# Antibody Fv variants against an HPr family phosphocarrier protein from Entomospira

Target: MRSVVVKIENKEGLHARPASMIMQCASEFDSSVYLVVHQERVNAKSIMSLIGVSALYGSEVTLEIDGEDEAQAEEALKAVFASKFGEE

Starting Fv, numbered sequentially along each chain: VH: QVQLVQSGGGVVQPRRSLRLSCAASGFDILLYAMHWVRQAPGKGLEWVAVISAVLGRTYYADSVKGRFTVSRDNSKNTLYLQMNSLRAEDTSVYYCAREGVVLNPSGKVGDFFDTWGQGTLVTVSS VL: QPVLTQPPSASGSPGQRVTISCSGSSSNIGRYAVNWYQQLPGTAPKLLIYSNSDRASGVPDRFSGSKSGTSASLAISGLQSEDEAVYYCAARDSSGFLAVVFGGGTKLTVL

Structure prediction before any mutation:
């Protein structure tokens, strides 16, 4: 199991488009992926679960990743957050 | 309104190359896995290739591996299929297709094609 | 060569019920959802059924899908002349990354 803190660095925060990017990226891996923010733990592979999360610019988010490909999943997800979801 | 508009087909000689284009509108091509599917005249559907959403990982049917390359240009919202070393058996109508997303609490993405392009005929003959 | 097996043809009279079978294996239908596509003459395929039994937008409820084990079935009740088309089953296959396999297609004729 891996637990890593990432930061919401795009100015519009975690709205529908970043949520879709997280879900699509996480879904390429067999490992379970959970996003923990504001003490809510949500399934990152579920667009329905991610839509309900409200994380603003500057918020810290914990990724909990567990499975055989957890290292590759962590690397890919960190890159998506670091890219600011392709937004400013 | 979600739409896929294809172009780039035609008649080519064997061992030559052709690039197909598939322009998307009404959605961001980065956020969906995109597929190519072909249909030889009078035959059924054959899956050809995929490029995954976001990460852009690719996979190919054995019949085209090493000869075809799928790619996308996110700034133009366009999917491409580069077809090299063409053979007579590659003669087909080529469709691009968008993989849909299922609203699912268990976290499964779709595995179905919810939007198809109109098809582009490629004929490989001498 | 299609990976999933469908009968090459099916037929029925208006108002009747017709079923189209689709047989696969543990690497596809046994593991993943079955989807169905309708292809009218001279047109691109159209999504008909997804996730085994869910109808795509605009598809009448006389179309229904089901799955058991490594086999699936498309049922069309109240058969109409506009249902004359080729029907394909499809599923993901574990042999490749996001790979999809199709049946050979079933040509439905309305008598």
């Amino acid at each position: 199991m891996r637990s890593v803190v990432v930061k919401i660095e795009n100015k519009e925060g975690l709205h529908a488009r970043p949520a879709s990017m997280i879900m699509q990226c996480a879904s390429e891996f067999d490992s379970s992926v959970y996003l923990v923010v504001h003490q809510e733990r949500v399934n990152a592979k579920s667009i329905m679960s991610l839509i309900g999360v409200s994380a603003l610019y500057g918020s810290e988010v914990t990724l909990e990743i567990d499975g055989e490909d957890e290292a590759q999943a962590e690397e890919a997800l960190k890159a998506v957050f670091a890219s600011k979801f392709g937004e400013e | 309104q979600v739409q896929l508009v294809q172009s780039g087909g035609g008649v080519v000689q064997p061992r030559r190359s052709l690039r197909l284009s598939c322009a998307a509108s009404g959605f961001d091509i980065l956020l969906y896995a995109m597929h190519w599917v072909r249909q030889a005249p009078g035959k059924g559907l054959e899956w050809v290739a995929v490029i995954s959403a976001v990460l852009g990982r690719t996979y190919y049917a054995d019949s085209v591996k090493g000869r075809f390359t799928v790619s996308r240009d996110n700034s133009k919202n366009t999917l491409y299929l580069q077809m090299n070393s063409l053979r007579a058996e590659d003669t087909s109508v080529y469709y691009c297709a968008r993989e849909g997303v299922v609203l699912n609490p268990s976290g499964k993405v779709g595995d179905f094609f919810d939007t198809w392009g109109q098809g582009t005929l490629v004929t490989v003959s001498s | 060569q299609p990976v999933l097996t469908q009968p090459p043809s099916a037929s029925g009279s208006p108002g009747q019920r017709v079923t189209i079978s689709c047989s696969g294996s543990s690497s596809n239908i046994g593991r993943y959802a079955v989807n169905w596509y309708q292809q009218l003459p001279g047109t691109a395929p159209k999504l008909l059924i997804y996730s085994n039994s869910d109808r795509a937008s605009g598809v009448p409820d006389r179309f229904s899908g089901s799955k058991s084990g490594t086999s699936a079935s498309l049922a069309i009740s109240g058969l109409q002349s506009e249902d004359e088309a080729v029907y394909y089953c499809a599923a993901r296959d574990s042999s490749g990354f996001l790979a999809v396999v199709f049946g050979g297609g079933t040509k439905l004729t309305v008598l």

All structures and outcomes here are computed predictions, not laboratory measurements.

## 1. VH 28 and 57

This variant changed VH D to W at position 28 (CDR-H1) and R to S at position 57 (CDR-H2). D28 had formed a salt bridge with target R17, while R57 had paired with target E28 and hydrogen-bonded to its backbone.

Predicted binding strength shrank sharply, and the starting design remained the parent. The variant could not be placed reliably on the target. Removing both charged partners at once was a plausible cause, though their separate costs were unknown.

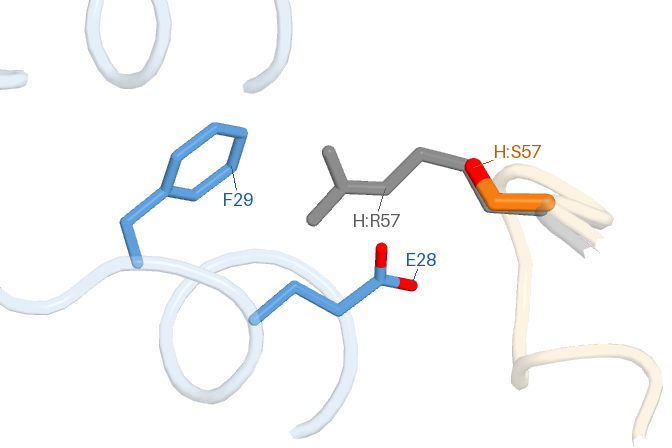
VH R to S at position 57, laid onto the parent's pose beside target E28 and F29, with the old side chain gray, the new one orange and target residues blue. Each close-up shows one of several predicted models, with close polar atoms joined by dashes; the text counts only contacts that most of the models share.

## 2. VH 31, 52, 54 and 106

The VH changes were L to Q at position 31, S to G at 52, V to I at 54 and S to T at 106. L31 and S106 had made backbone hydrogen bonds with target Q24 and N43, respectively. S52 had hydrogen-bonded to target E28, and V54 had rested against target M21.

Together they were expected to lower affinity greatly, and none was kept. No dependable pose emerged. Even modest substitutions may add up when they touch CDR-H1, CDR-H2 and CDR-H3 simultaneously.

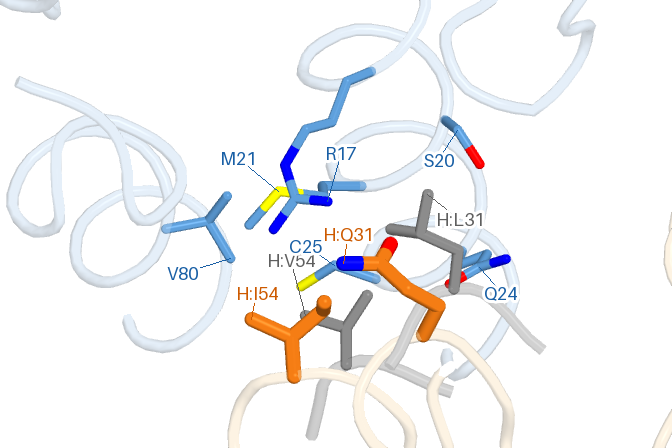
VH L to Q at position 31 and V to I at 54, with target R17, S20, M21, Q24, C25 and V80.

## 3. VH 99

The only change was VH E to Q at position 99, a CDR-H3 residue with no stable target contact.

Compared with the parent, this produced much tighter predicted binding, and the variant became the new parent. Q99 did not engage the target either, but VH S106 gained a backbone hydrogen bond with target S46, and VH V109 gained packing against target M23 and Q24. Glutamine keeps roughly the shape of glutamate without its charge, so neutralizing this position may have let the loop settle more favorably.

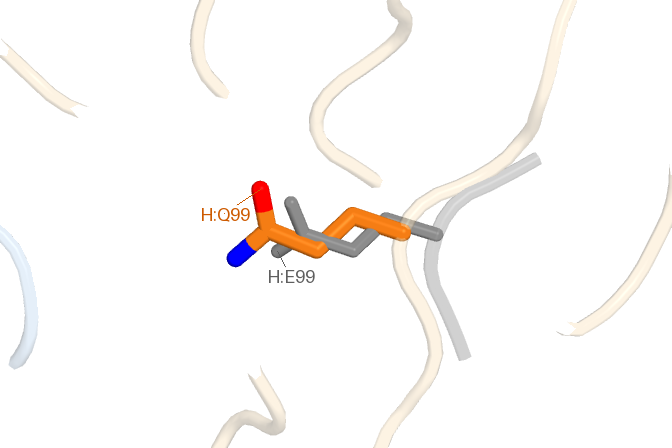
VH E to Q at position 99, with no target residue near enough to draw.

## 4. VH 99 and VL 99

This variant combined VH Q to I at position 99 with VL A to S at position 99 (CDR-L3). Neither old residue had held a steady contact with the target.

The complex was predicted to form more readily, and both changes were carried forward. The new residues also lacked steady contacts, but CDR-H2 shifted. VH A53 gained a backbone hydrogen bond with target E28 as VH S52 lost its bond to that residue. VH L55 traded target C25 and E28 for A79 and V80, a nonpolar helical patch well suited to leucine. The benefit appeared indirect and could not be assigned to either change.

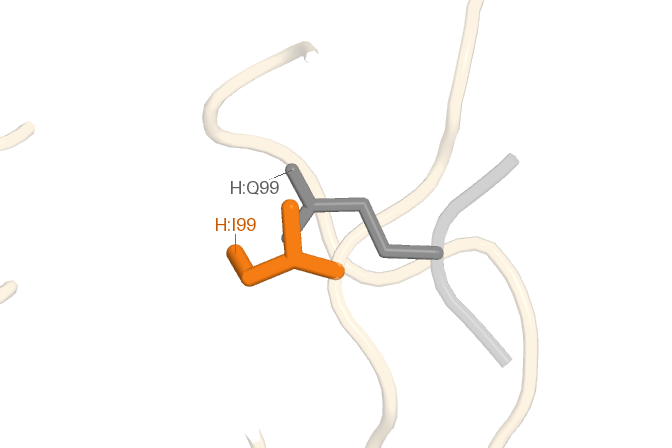
VH Q to I at position 99, with no target residue within drawing range.

## 5. VH 30

The change was VH L to F at position 30 in CDR-H1, where the leucine had only grazed target R17.

Predicted binding strength persisted at about the same level, so the parent stayed. F30 lay against target M21. Aromatic rings pair well with methionine, but this contact alone brought no clear advantage.

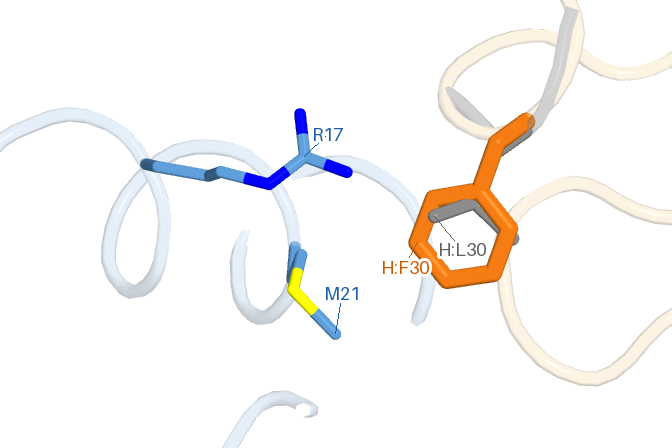
VH L to F at position 30, with target R17 and M21.

## 6. VH 31, 55, 106 and 107

The VH changes were L to R at position 31, L to G at 55, S to A at 106 and G to K at 107. L31 had made its backbone bond with target Q24, and L55 had covered target A76, A79 and V80. S106 had made backbone hydrogen bonds with target S46, I47 and M48, and G107 with I47.

This set was expected to lower affinity severely and was dropped. R31 kept the Q24 bond and added one to target S20, but brought a positive charge close to target R17. G55 left the nonpolar patch, while A106 and K107 made only glancing contacts. The salt bridges from VH D28 to target R17 and VH R57 to target E75 also disappeared, although VH V54 gained target C25. Repulsion, lost packing and lost hydrogen bonds could all have contributed.

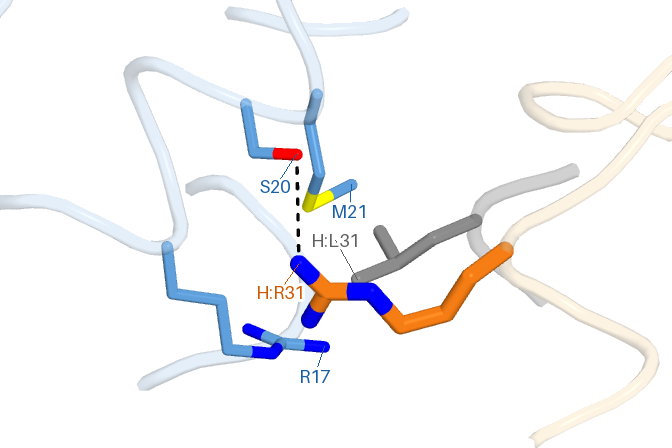
VH L to R at position 31, with target R17, S20 and M21.

## 7. VH 30, 106 and 109, and VL 92

VH received L to Q at position 30, S to M at 106 and V to S at 109, and VL received R to E at position 92. L30 had brushed target R17, S106 had bonded with target S46, I47 and M48, and V109 had packed against target M23, Q24 and S27. VL R92 had formed a salt bridge with target D30.

Against the parent, the result was far looser predicted binding, and nothing was retained. With no trustworthy pose, the explanation rested on chemistry: E92 reversed a charge that had complemented target D30, and S109 offered less nonpolar surface than valine.

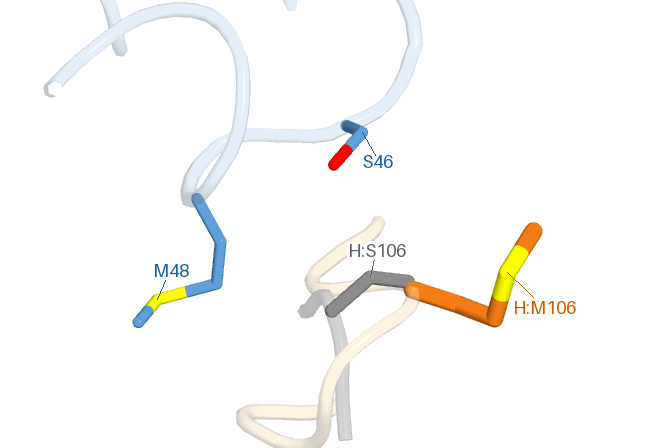
VH S to M at position 106, with target S46 and M48.

## 8. VH 30, 104 and 110, and VL 54

The changes were VH L to F at position 30, N to D at 104 and G to N at 110, plus VL D to N at position 54 (CDR-L2). Apart from L30's light touch on target R17, these residues had no stable target contacts.

The complex was predicted to form more readily, and this variant became the parent. F30 again met target M21, while the other new residues made no lasting contact. VH L31 gained packing on target S20 and M21, and VH L103 on target K45. VH S106 lost its backbone bonds with target S46 and M48, as did VH G107 with I47. Since F30 alone had made little difference, the other changes probably contributed, perhaps by reshaping CDR-H3.

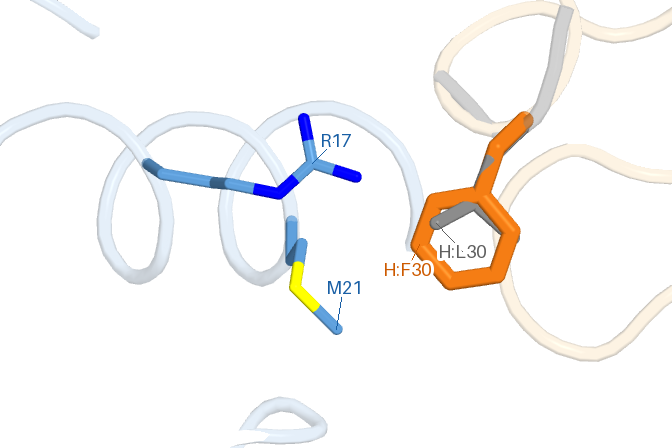
VH L to F at position 30 in this combination, with target R17 and M21.

## 9. VL 32 and 97

This variant changed VL Y to F at position 32 (CDR-L1) and F to E at position 97 (CDR-L3). Y32 had both packed against and hydrogen-bonded to target D30, and F97 had rested on target E28 and F29.

Predicted binding strength shrank, and the parent was kept. Neither new residue held a contact. F32 lacked the hydroxyl that can donate a hydrogen bond to aspartate, and E97 replaced a ring with an acid near an already acidic stretch. Either could have caused the decline.

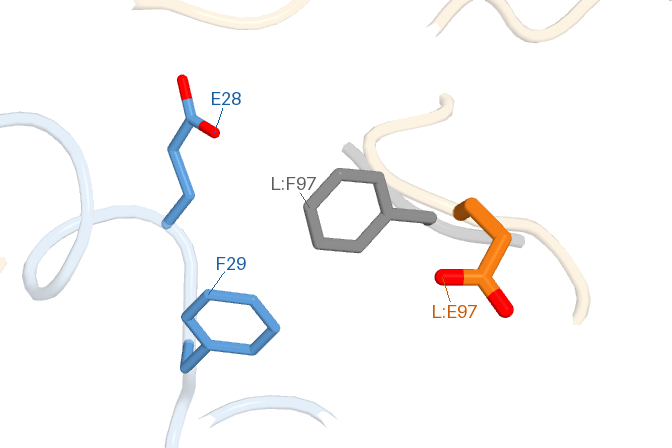
VL F to E at position 97, with target E28 and F29.

## 10. VH 31 and 52, and VL 31 and 32

The changes were VH L to M at position 31 and S to G at 52, with VL R to K at position 31 and Y to D at 32. VH L31 had contacted target S20, M21 and Q24, while S52 had only skimmed target E28. VL R31 had bridged target D30 and E68, and Y32 had bonded to D30.

The combination was expected to lower affinity and was set aside. VH M31 kept the packing but lost the Q24 backbone bond, and G52 still skimmed target E28. VL K31 paired only with target D30, perhaps because lysine lacks arginine's broad charged tip, and VL D32 placed a like charge beside that same aspartate. VH R57 also lost target E75. A poorer charge match probably played a part.

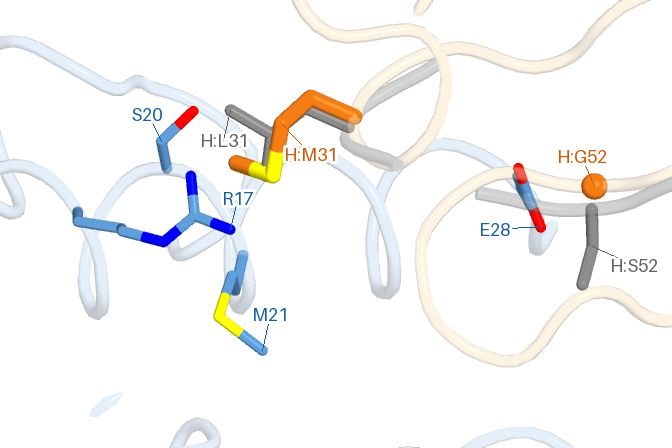
VH L to M at position 31 and S to G at 52, with target R17, S20, M21 and E28.

## 11. VH 32 and 103

The VH changes were Y to F at position 32 and L to F at position 103. Y32 had marginal contact with target Q24, and L103 had packed against target K45 and S46.

Relative to the parent, they produced looser predicted binding and were not adopted. F32 behaved much like tyrosine, but F103 moved onto target I47. VH G107 lost its backbone bond with target N43, VH V109 lost target K45, and VH L31 lost target S20. The larger ring may have displaced CDR-H3, although it was not tested alone.

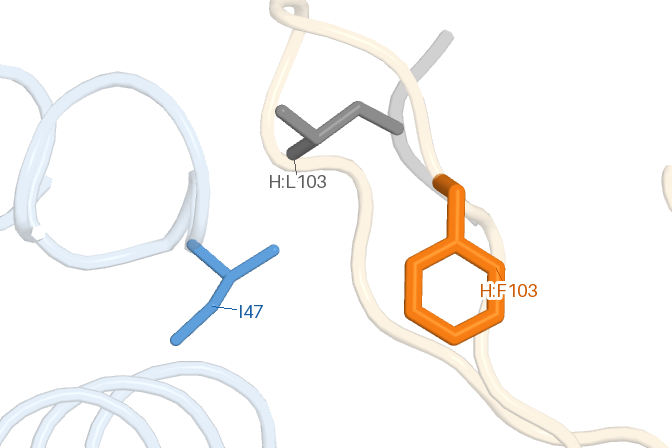
VH L to F at position 103 beside target I47, with the parent laid onto the new pose.

## 12. VH 30

The change was VH F to E at position 30, where the ring had rested on target M21.

The complex was predicted to form about as readily, and the parent kept F30. E30 made a salt bridge with target R17, while VH L31 lost its packing on target S20 and M21. The electrostatic gain may have offset the lost packing.

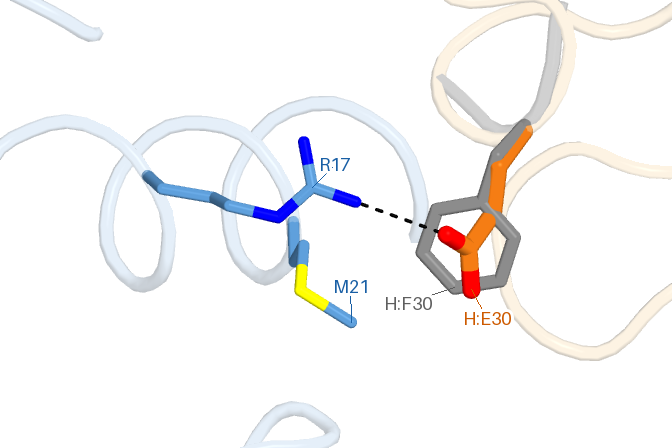
VH F to E at position 30, with target R17 and M21.

## 13. VH 33 and VL 97

This variant paired VH A to R at position 33 with VL F to Y at position 97. A33 had only just reached target E28, and F97 had packed against target E28 and F29.

Predicted binding strength held roughly steady, leaving the parent in place. R33 lay against target E28 without forming a salt bridge, and Y97 kept only slight contact with that residue. The changes may have cancelled, or each may have mattered little.

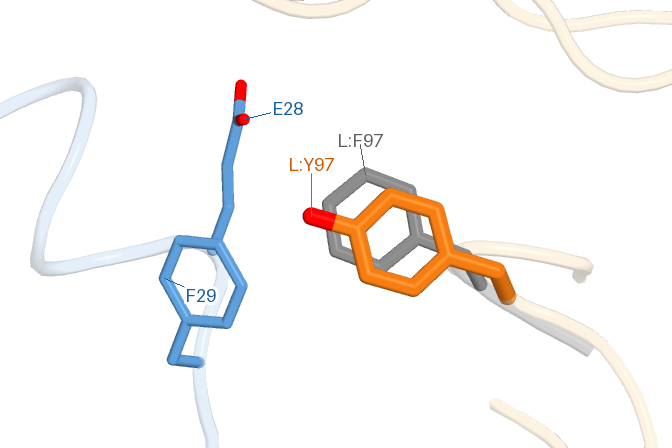
VL F to Y at position 97, with target E28 and F29.

## 14. VH 31 and VL 98

The changes were VH L to F at position 31 and VL L to V at position 98. L31 had packed on target S20 and M21 and made a backbone bond with Q24, while L98 had leaned on target E28.

The pair was expected to lower affinity and was not carried forward. F31 kept leucine's contacts and extended to target R17, V98 stayed on target E28, and VL R92 gained a bond to the E28 backbone. However, VH D28 lost its salt bridge with target R17. The ring may have crowded that arginine, costing more than the added contacts returned.

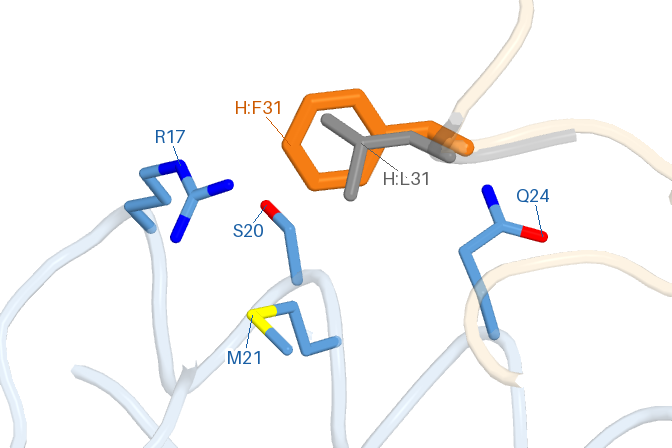
VH L to F at position 31, with target R17, S20, M21 and Q24.

## 15. VH 31, 32 and 57, and VL 32

VH received L to F at position 31, Y to G at 32 and R to G at 57, and VL received Y to D at position 32. VH L31 had contacted target S20, M21 and Q24, VH Y32 had grazed Q24, and R57 had paired with target E75. VL Y32 had bonded to target D30.

Compared with the parent, this produced looser predicted binding, and the changes were discarded. VH F31 contacted target S20 and Q24 but left M21, and VH G32 still grazed Q24. G57 lost the target E75 bridge, and VL D32 again sat near the like-charged target D30. The bridge from VH D28 to target R17 broke once more, strengthening the suspicion that F31 disturbed it.

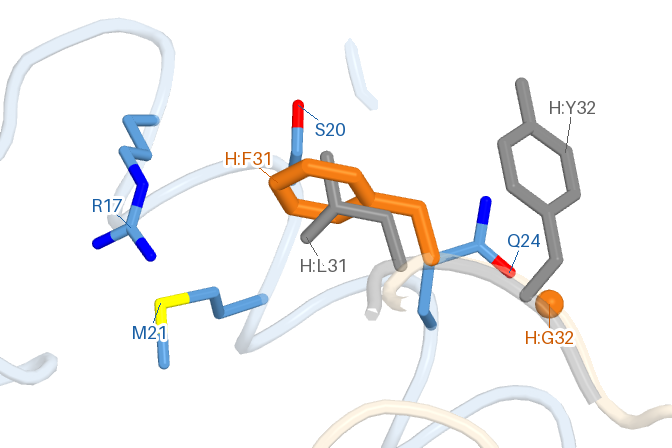
VH L to F at position 31 and Y to G at 32, with target R17, S20, M21 and Q24.

## The best design and what the predictions favored

Variant 8 was the best overall, with a confidently modelled interface and much stronger predicted binding than the starting design. It differed from the start by VH F30, I99, D104 and N110, and VL N54 and S99.

Final Fv: VH: QVQLVQSGGGVVQPRRSLRLSCAASGFDIFLYAMHWVRQAPGKGLEWVAVISAVLGRTYYADSVKGRFTVSRDNSKNTLYLQMNSLRAEDTSVYYCARIGVVLDPSGKVNDFFDTWGQGTLVTVSS VL: QPVLTQPPSASGSPGQRVTISCSGSSSNIGRYAVNWYQQLPGTAPKLLIYSNSNRASGVPDRFSGSKSGTSASLAISGLQSEDEAVYYCAARDSSGFLSVVFGGGTKLTVL

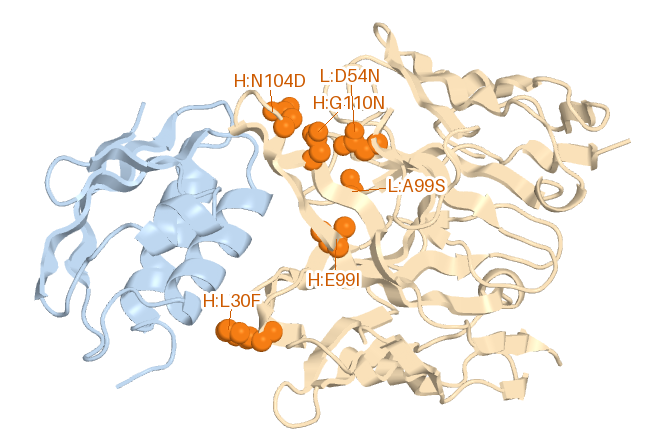
The whole final complex, with the target pale blue, the binder pale orange and side chains that differ from the start as orange spheres.

The predictions favored complementary charges around the target's helical face: an acid at VH 28 for target R17, arginine at VH 57 for target E75, and arginine at VL 31 for target D30 and E68. Tyrosine at VL 32 supplied a further hydrogen bond to target D30.

Nonpolar side chains carried the packing. VH L31 and V54 met target M21, VH L55 covered target A76, A79 and V80, and VH L103 and V109 flanked target K45. VL F97 and L98 lay against target E28. Backbone hydrogen bonds linked VH L31, A53 and G107 to target Q24, E28 and N43, respectively. VH 30 tolerated leucine, phenylalanine or glutamate, and the one isolated gain came from removing the charge at VH 99, outside the contact surface.

The predictions disfavored variants with acids at VL 32, 92 or 97 near target E28 and D30, arginine or phenylalanine at VH 31, a ring at VH 103, or truncated side chains at VH 55 and 57. Those changes always came in groups, so each was a warning rather than an isolated effect.